# Side-chain replacements in a minibinder designed against a putative *Pyrodictium* thioesterase

Target, a putative thioesterase from *Pyrodictium*: MTEKPLFTARYRVHWSETDAAGIMHFSNFFRVLERCEEDLLASLGLIDRVIGHGIPPIAFPRVHAECRYTAPLRLADAYRVEITGIELGRTSITYRFRIVNETLGKVSAECSIVAVAYSIHEGKTIPIPEEMRKKLLDIGAVEKNREGG

Starting minibinder, 91 residues: HDDWADFSLTIVADREIFLDQLRAAEDDSPDGGITLQGAGDVAVAIYLTADGKVKARVSVDGDGSAETFDIVVPDAPSVRIDIRVTRRRRH

Folding the sequences together gives this model.
């Protein structure tokens, strides 16, 4: 597979993210995935839509998270987070990620997160906003299927 | 229609990475855990207790309620942990 990821962000492991042995807690892997998602959405001009500033305010709660961890991230390691795929249902967004430890030259994790669009005022799941859907499709997201939501 | 969705978390790790992460966490501490926010503010933490058991703490609605579950870690080179939270409305 030689296809370019949809988005890449590069980070460095900070000591506050590590345990006493200087290794990133695997719980922080999801935090860095969310950071990468935020960076993508900011690059598309969508960050205001996902942090509740819109009218009406919309949130994107997570309904599934998965990671396969295969190598550590140590203090001061350089790493990149790639968004390798985005699938869009009617109300759901599935992000696929790869985390590569650039200092070690190894894949550290392969992960996915499923979020759903949620109306704060109505207290229920809603369709993905059309502007967001269009922008995600423009960068290479694919439709999941109509029955999957 | 499912305004109150099920939540699932899957973790797959090389056994040594998994154990190293758990041993470095504080006893009974959720610091080794994963926080996933949803309509009910679901948070999950996986950790090692002082007596050597692996547990998951699942909280809903932030700090208001939490339940703890035992996790069986198989004797295998790779560990898979699946956690499913079903939020049922009482009628």
């Amino acid at each position: 597979m030689t296809e370019k990821p949809l988005f890449t962000a590069r980070y460095r492991v900070h000591w506050s993210e590590t345990d006493a042995a200087g290794i990133m807690h695997f719980s922080n892997f999801f935090r860095v995935l969310e950071r990468c998602e935020e960076d993508l959405l900011a690059s598309l001009g969508l960050i205001d839509r996902v942090i509740g500033h819109g009218i009406p305010p919309i949130a994107f709660p997570r309904v599934h998270a998965e990671c396969r961890y295969t190598a550590p991230l140590r203090l001061a390691d350089a790493y990149r987070v790639e968004i390798t795929g985005i699938e869009l249902g009617r109300t759901s967004i599935t992000y696929r990620f790869r985390i590569v430890n650039e200092t070690l030259g190894k894949v550290s994790a392969e992960c996915s997160i499923v979020a759903v669009a949620y109306s704060i005022h109505e207290g229920k799941t809603i369709p993905i906003p059309e502007e967001m859907r269009k922008k995600l499709l423009d960068i290479g997201a694919v439709e999941k299927n109509r029955e999957g939501g | 229609h499912d305004d109150w969705a099920d939540f699932s978390l899957t973790i797959v790790a090389d056994r040594e990475i998994f154990l190293d992460q758990l041993r470095a966490a504080e006893d009974d501490s959720p610091d080794g855990g994963i926080t996933l926010q949803g309509a009910g503010d679901v948070a999950v933490a996986i950790y090692l207790t002082a007596d050597g058991k692996v547990k998951a703490r699942v909280s809903v609605d932030g700090d208001g309620s939490a339940e703890t579950f035992d996790i069986v870690v198989p004797d295998a080179p790779s560990v898979r942990i699946d956690i499913r939270v079903t939020r049922r409305r009482r009628h």

The site lay along a target strand running from Val63 to Tyr69. The binder's first strand paired with it through backbone hydrogen bonds from Ser8, Thr10 and Val12. Alongside, binder Leu9, Ile11 and Ile34 covered an aromatic patch formed by target Phe26, Phe30 and Tyr69, while binder Gln21, in the first helix, hydrogen-bonded to the backbone of target Met24 and Phe26.

All structures and binding outcomes here were computational predictions, not measurements. Each mutant was built on the running best and compared with it. Residues belong to the binder unless identified as the target's.

## 1. Positions 5, 12, 39 and 78

Tyrosine in place of Ala5, isoleucine in place of Val12, glutamine in place of Ala39 and glutamate in place of Ser78 were together predicted to boost binding. Glu78 formed a new salt bridge with target Arg68, against which Ile12 packed as valine had. Whereas Ala39 had rested on target Tyr118, the longer Gln39 lay along target Ala59 to Pro61 and hydrogen-bonded to the backbone there. Tyr5 made no lasting contact. The individual contributions could not be separated, and all four replacements were carried forward.

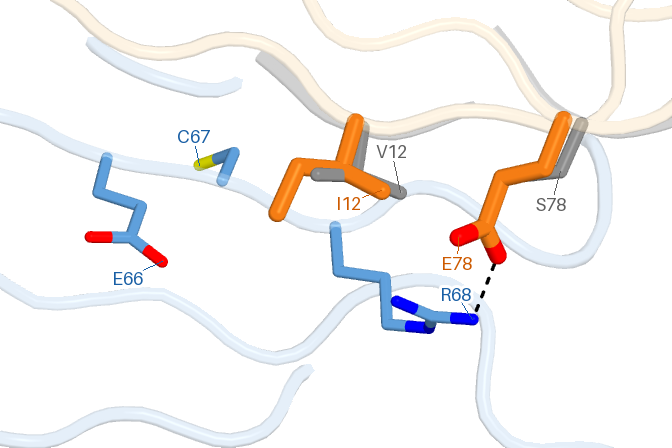
Isoleucine in place of Val12 and glutamate in place of Ser78, with old side chains in gray, new ones in orange and target Glu66, Cys67 and Arg68 in blue. Here and below, any dashes link polar atoms that lie close in one sampled model; a bond that most other predictions lack is treated as absent in the text.

## 2. Position 19

Proline in place of Leu19 left predicted binding about the same and was not kept. Neither residue at this helix position engaged the target. The binder shifted, bringing Ile17 and Phe18 into new contacts while Ile34 left target Phe26.

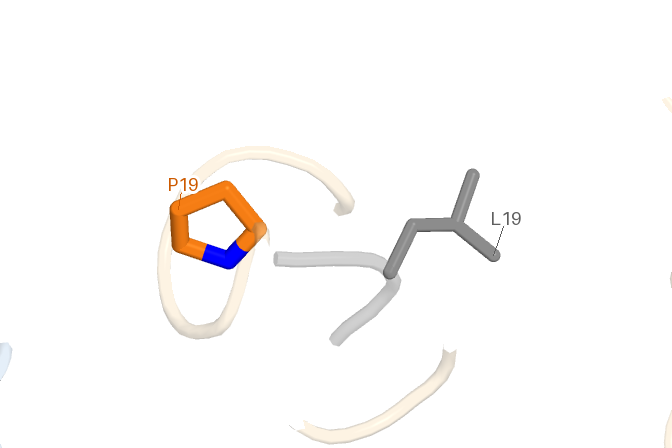
Proline in place of Leu19, with the old binder overlaid on the new pose.

## 3. Positions 12 and 36

With threonine in place of Ile12 and histidine in place of Leu36, predicted binding was essentially unchanged, and the running best stood. Thr12 preserved the backbone bonds to target Cys67 and Tyr69, as suits a β-branched residue in a strand. His36 covered target Phe30 and Ala65 as leucine had.

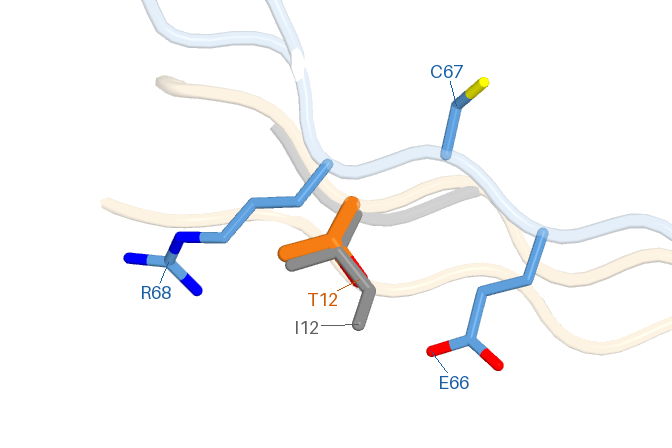
Threonine in place of Ile12, beside target Glu66, Cys67 and Arg68.

## 4. Positions 14 and 78

Asparagine in place of Asp14 and glutamine in place of Glu78 were predicted to diminish binding and were dropped. Position 14 only grazed target Tyr69 in either form. Neutral Gln78 could not maintain the salt bridge with target Arg68, which seemed the likelier cause, although it was not tested alone.

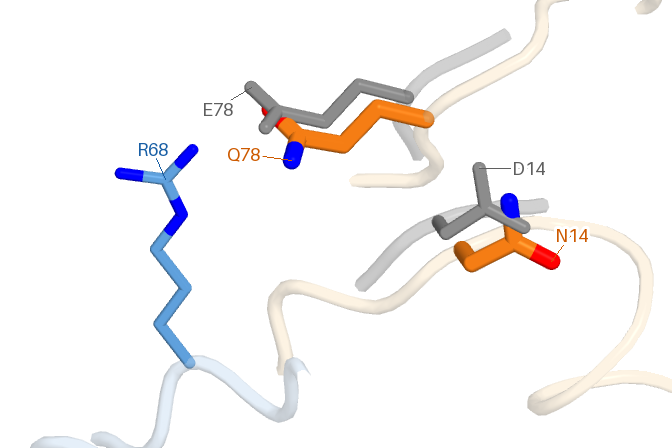
Glutamine in place of Glu78 and asparagine in place of Asp14, with target Arg68.

## 5. Position 13

Methionine in place of Ala13 made predicted binding much stronger, and this mutant became the running best. From the first strand, alanine had reached only target Tyr69, whereas methionine also reached target Phe26. Its long, flexible, nonpolar side chain probably filled space between the rings. The binder also resettled, with Phe18 and Leu22 moving onto target Phe26 and Ile34 exchanging that residue for target Ser27.

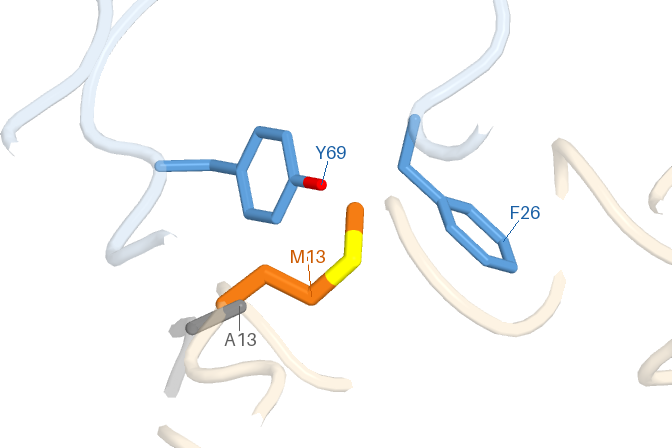
Methionine in place of Ala13, with target Phe26 and Tyr69.

## 6. Positions 31 and 76

Proline in place of Asp31 and serine in place of Ala76 had little effect on predicted binding, and neither loop replacement was retained. A glancing contact between Asp31 and target Arg31 disappeared, and position 76 stayed off the interface. Gln21 gained a hydrogen bond to target Asp19 without evident benefit.

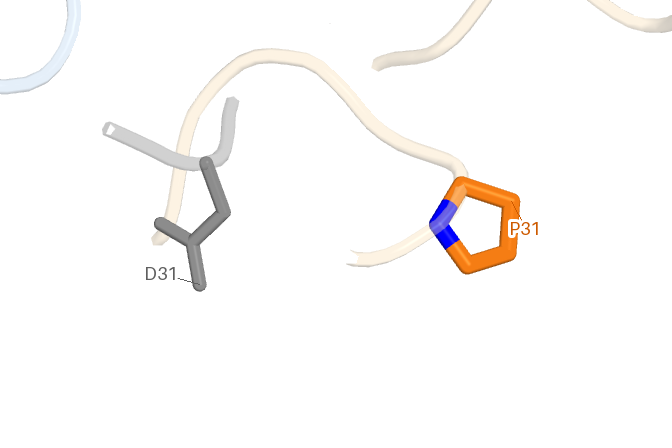
Proline in place of Asp31, with the old binder overlaid on the new pose.

## 7. Positions 9 and 29

Phenylalanine in place of Leu9 and lysine in place of Ser29 gave similar predicted binding, so the running best remained. Phe9 met target Phe30 and Ala65 as leucine had, and position 29 made no stable contact. The binder shifted and traded contacts around Ile34, Leu36 and Gln39, apparently without net gain.

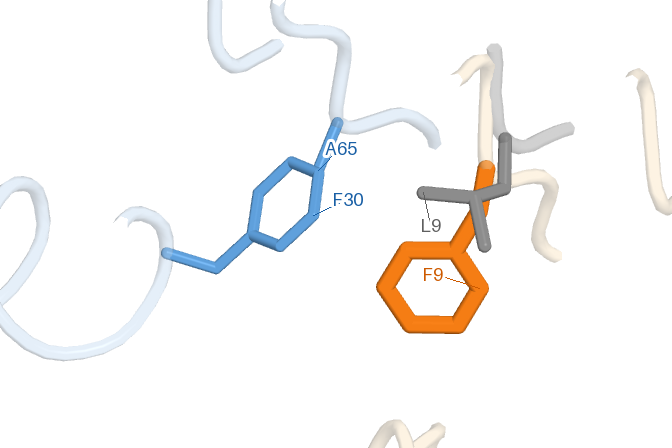
Phenylalanine in place of Leu9, with target Phe30 and Ala65.

## 8. Position 37

Alanine in place of Gln37 scarcely altered predicted binding and was not adopted. This loop residue hydrogen-bonded to target Glu34 and Arg62 through its backbone, which probably explained why the side chain could be shortened.

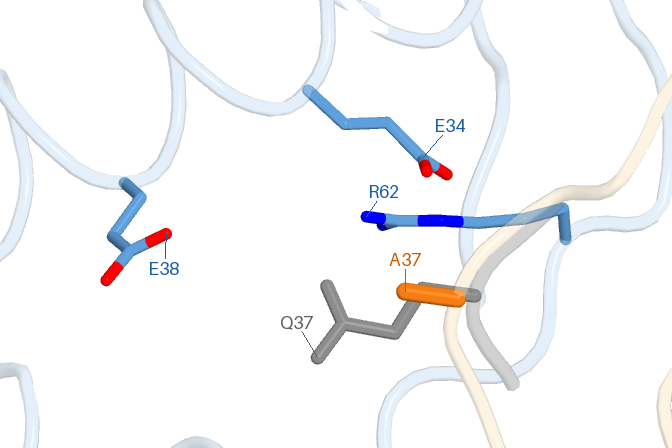
Alanine in place of Gln37, near target Glu34, Glu38 and Arg62.

## 9. Positions 6 and 17

With proline in place of Asp6 and methionine in place of Ile17, predicted binding was stronger, and both entered the running best. Their own contacts did not explain this: position 6 still only brushed target Val63, and position 17 had no persistent partner. Elsewhere, Gln37 packed against target Arg62 and Gln39 bonded to that residue's backbone, while Leu9 left target Phe30 and Gln39 left target Tyr118. Proline may have stiffened the loop leading into the first strand.

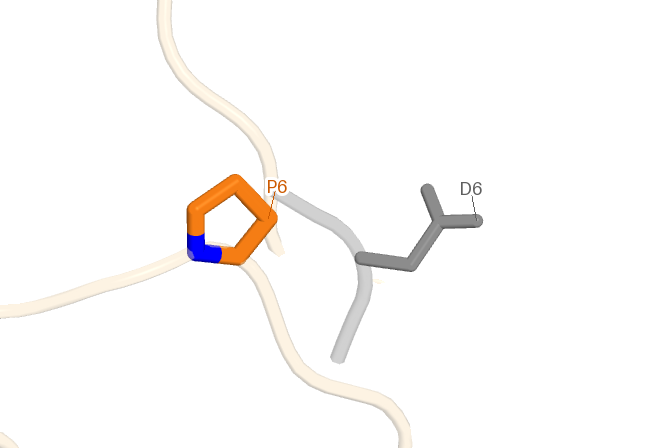
Proline in place of Asp6.

## 10. Positions 5, 7, 37 and 78

Histidine in place of Tyr5, isoleucine in place of Phe7, leucine in place of Gln37 and glutamine in place of Glu78 weakened predicted binding and were discarded. In a shifted pose, position 5 moved from target Pro61 and Tyr118 to target Val63, Val116 and Thr125. Ile7 only skimmed target Val63, Leu37 lacked the backbone bonds to target Glu34 and Arg62, and Gln78 reduced the salt bridge with target Arg68 to a hydrogen bond. Any of these changes could have contributed.

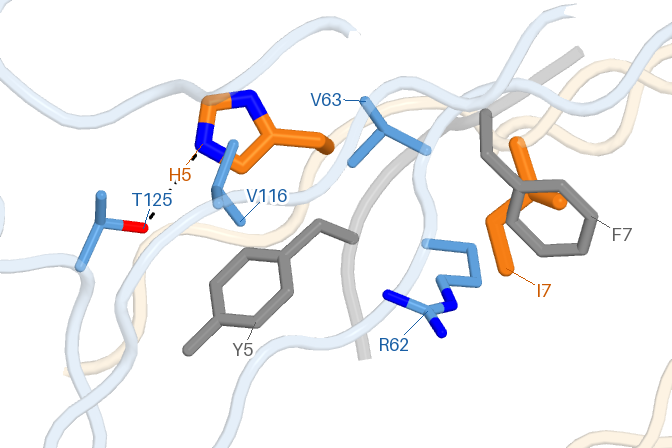
Histidine in place of Tyr5 and isoleucine in place of Phe7, near target Arg62, Val63, Val116 and Thr125, with the old binder overlaid on the new pose.

## 11. Positions 21, 24, 25 and 36

Asparagine in place of Gln21, isoleucine in place of Ala24, and serine in place of both Ala25 and Leu36 were predicted to diminish binding. The shorter Asn21 still bonded to the backbone of target Phe26 but no longer to that of target Met24. Ile24 lost alanine's contact with target Asp19, and position 25 remained uninvolved. Ser36 exchanged leucine's packing against target Arg62 and Ala65 for a backbone bond to the arginine. None was kept.

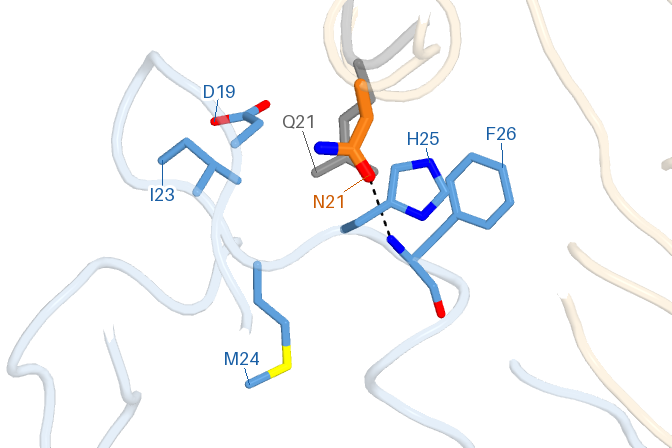
Asparagine in place of Gln21, with target Asp19 and Ile23 to Phe26.

## 12. Positions 5, 7, 18 and 33

The mutant with tryptophan in place of Tyr5, glutamine in place of Phe7, tyrosine in place of Phe18 and serine in place of Gly33 had weaker predicted binding and was set aside. Position 5 lost target Pro61 and Tyr118, position 7 lost target Val63, and position 18 lost target Phe26. A new hydrogen bond from Gln7 to the backbone of target Arg62 apparently did not compensate for the missing aromatic packing. Ser33 retained the backbone bond to target Arg31.

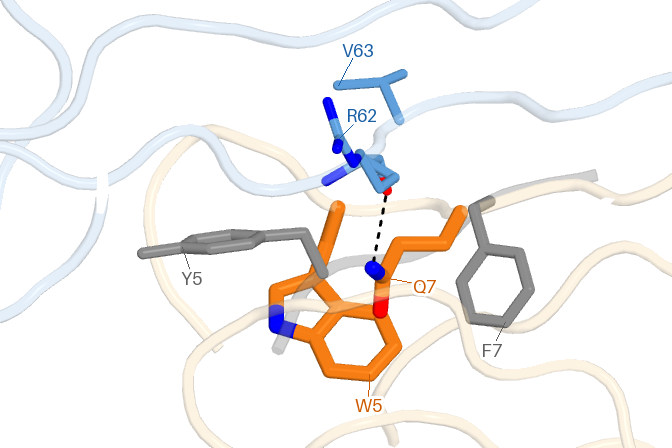
Tryptophan in place of Tyr5 and glutamine in place of Phe7, near target Arg62 and Val63, with the old binder overlaid on the new pose.

## 13. Positions 16, 21, 35 and 42

Aspartate in place of both Glu16 and Thr35, asparagine in place of Gln21 and leucine in place of Val42 gave weaker predicted binding, and the running best stood. Asp35 gained a salt bridge with target Arg31, but Asn21 again fell short of the backbone of target Met24, and Leu36 left target Ala65. These losses may have outweighed the new charge pair. Positions 16 and 42 stayed outside the interface.

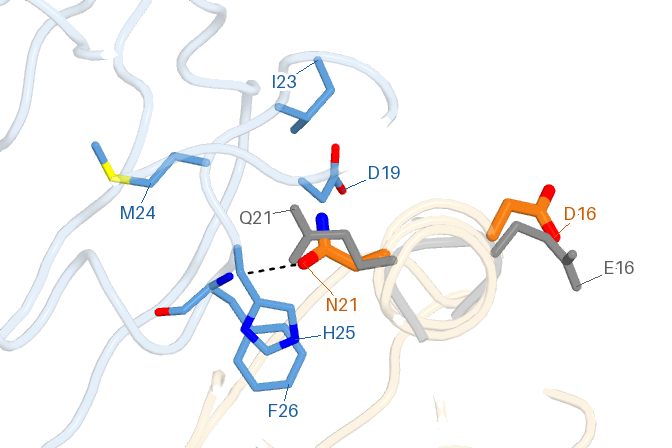
Asparagine in place of Gln21 and aspartate in place of Glu16, with target Asp19 and Ile23 to Phe26.

## 14. Position 35

Proline in place of Thr35 was predicted to diminish binding and was dropped. Proline packed against target Arg31, which threonine had only grazed, but neighbouring Leu36 came away from target Ala65. The rigid ring may have constrained the loop unfavorably.

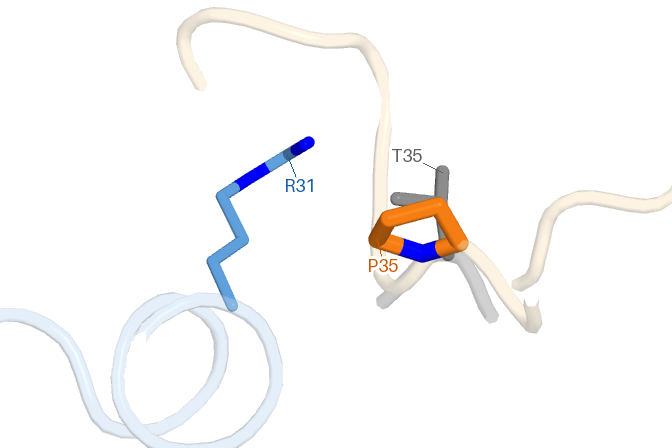
Proline in place of Thr35, beside target Arg31.

## 15. Position 32

With leucine in place of Gly32, predicted binding held steady, and glycine was retained. Glycine had lightly touched target Ser27, whereas Leu32 made a backbone hydrogen bond to it and leaned on target His25. Why the added contacts brought no gain was unclear.

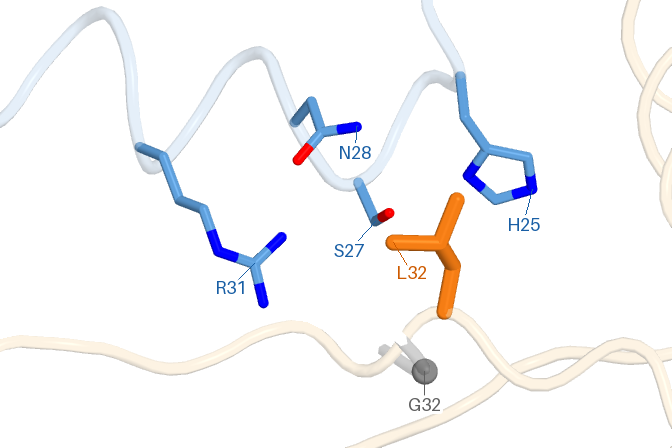
Leucine in place of Gly32, with target His25, Ser27, Asn28 and Arg31.

## 16. Position 76

Serine in place of Ala76, this time alone, weakened predicted binding and was not kept. Neither residue engaged the target, so any effect was presumably indirect. Amid gains elsewhere, Gly33 lost its bond to target Arg31, and Gln37 lost its hold on target Arg62. The replacement had been tolerated alongside Pro31 in an earlier background, suggesting a dependence on context.

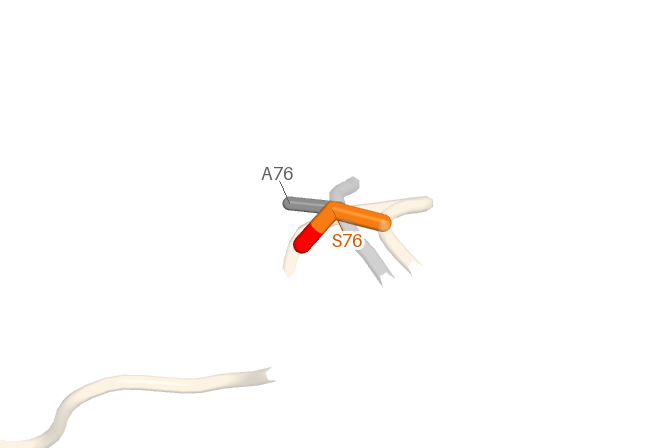
Serine in place of Ala76.

## 17. Positions 19 and 35

Proline in place of both Leu19 and Thr35 was predicted to diminish binding, and the pair was discarded. Pro35 rested on target Ser27 and Arg31, and Pro19 made no lasting contact. Met13 and Phe18 both lost target Phe26, possibly because the prolines disturbed the helix and loop around the aromatic patch.

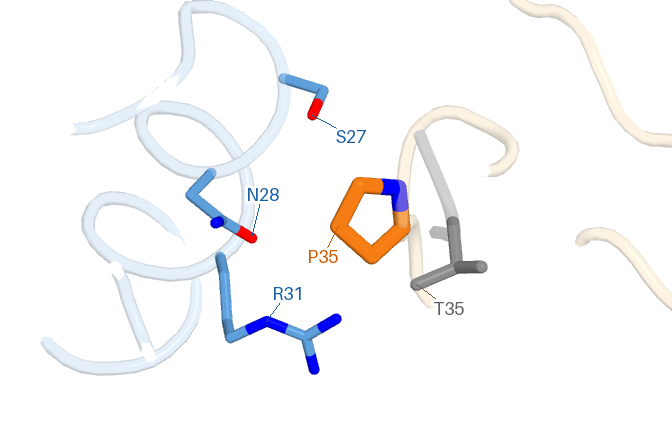
Proline in place of Thr35, with target Ser27, Asn28 and Arg31.

## 18. Position 31

Proline in place of Asp31, on its own, made no appreciable difference to predicted binding and was not adopted. Both residues had only marginal contacts around target Arg31. As in mutant 6, Gln21 gained a hydrogen bond to target Asp19.

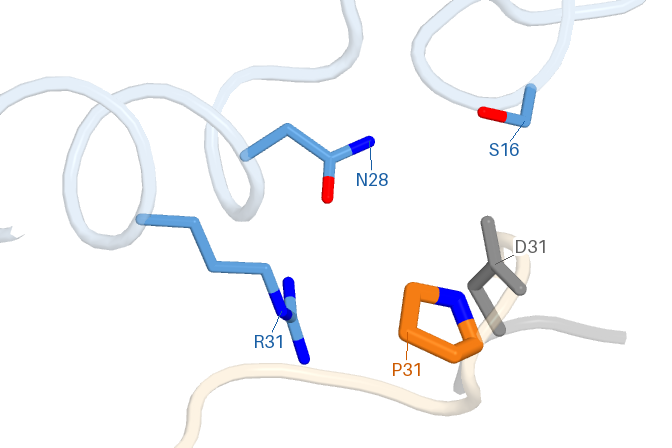
Proline in place of Asp31, near target Ser16, Asn28 and Arg31.

## 19. Positions 9, 22, 24 and 36

With phenylalanine in place of Leu9, glutamate in place of Leu22, glycine in place of Ala24 and lysine in place of Leu36, predicted binding was much weaker, and the mutant was rejected. Glu22 hydrogen-bonded to target His25 but set a charge against the ring of target Phe26. Lys36 gave up leucine's packing against target Arg62 and Ala65. Gly24 lost target Asp19 and may have loosened the helix, while position 9 remained marginal. Charges at formerly nonpolar contacts were a plausible cause, though none was isolated.

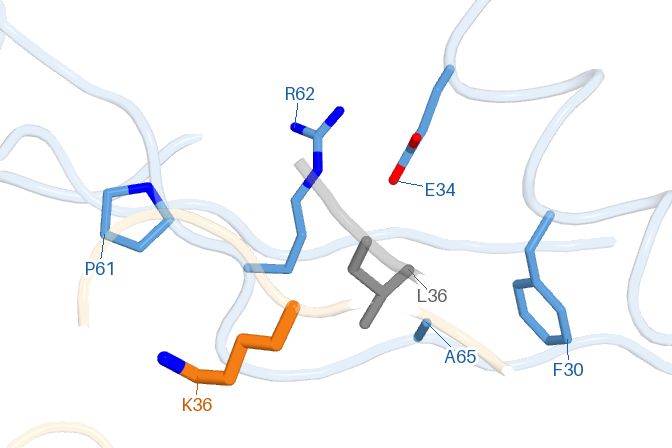
Lysine in place of Leu36, with target Phe30, Glu34, Pro61, Arg62 and Ala65.

## Final design and target preferences

Mutant 9 was the best overall, with much stronger predicted binding than the starting design and a confidently modelled interface. It carried Tyr5, Pro6, Ile12, Met13, Met17, Gln39 and Glu78.

Final sequence: HDDWYPFSLTIIMDREMFLDQLRAAEDDSPDGGITLQGQGDVAVAIYLTADGKVKARVSVDGDGSAETFDIVVPDAPEVRIDIRVTRRRRH

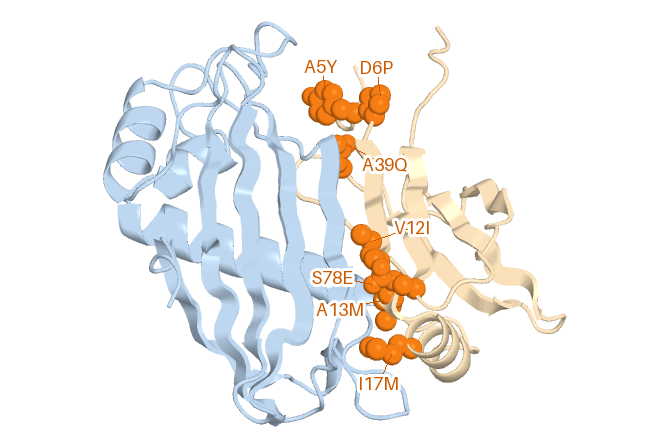
The final complex, with the target in pale blue, the binder in pale orange and side chains that differ from the start as orange spheres.

The predictions favored a binder that paired with the target's Val63 to Tyr69 strand through the backbone of positions 8, 10 and 12, and covered target Phe26, Phe30 and Tyr69 with nonpolar side chains. Methionine at position 13 was the clearest single gain, and Ile11, Phe18, Leu22, Ile34 and Ile46 completed that cover. Evidence from combined replacements also favored glutamate at 78 opposite target Arg68, glutamine at 21 to reach the backbone of target Met24 and Phe26, tyrosine at 5, phenylalanine at 7, and a bulky, uncharged residue at 36.

The predictions disfavored proline at 35 and, in the final background, serine at 76. They also went against combinations that neutralized Glu78, shortened Gln21, or put polar or charged groups at positions 7, 18 and 22 or serine or lysine at 36.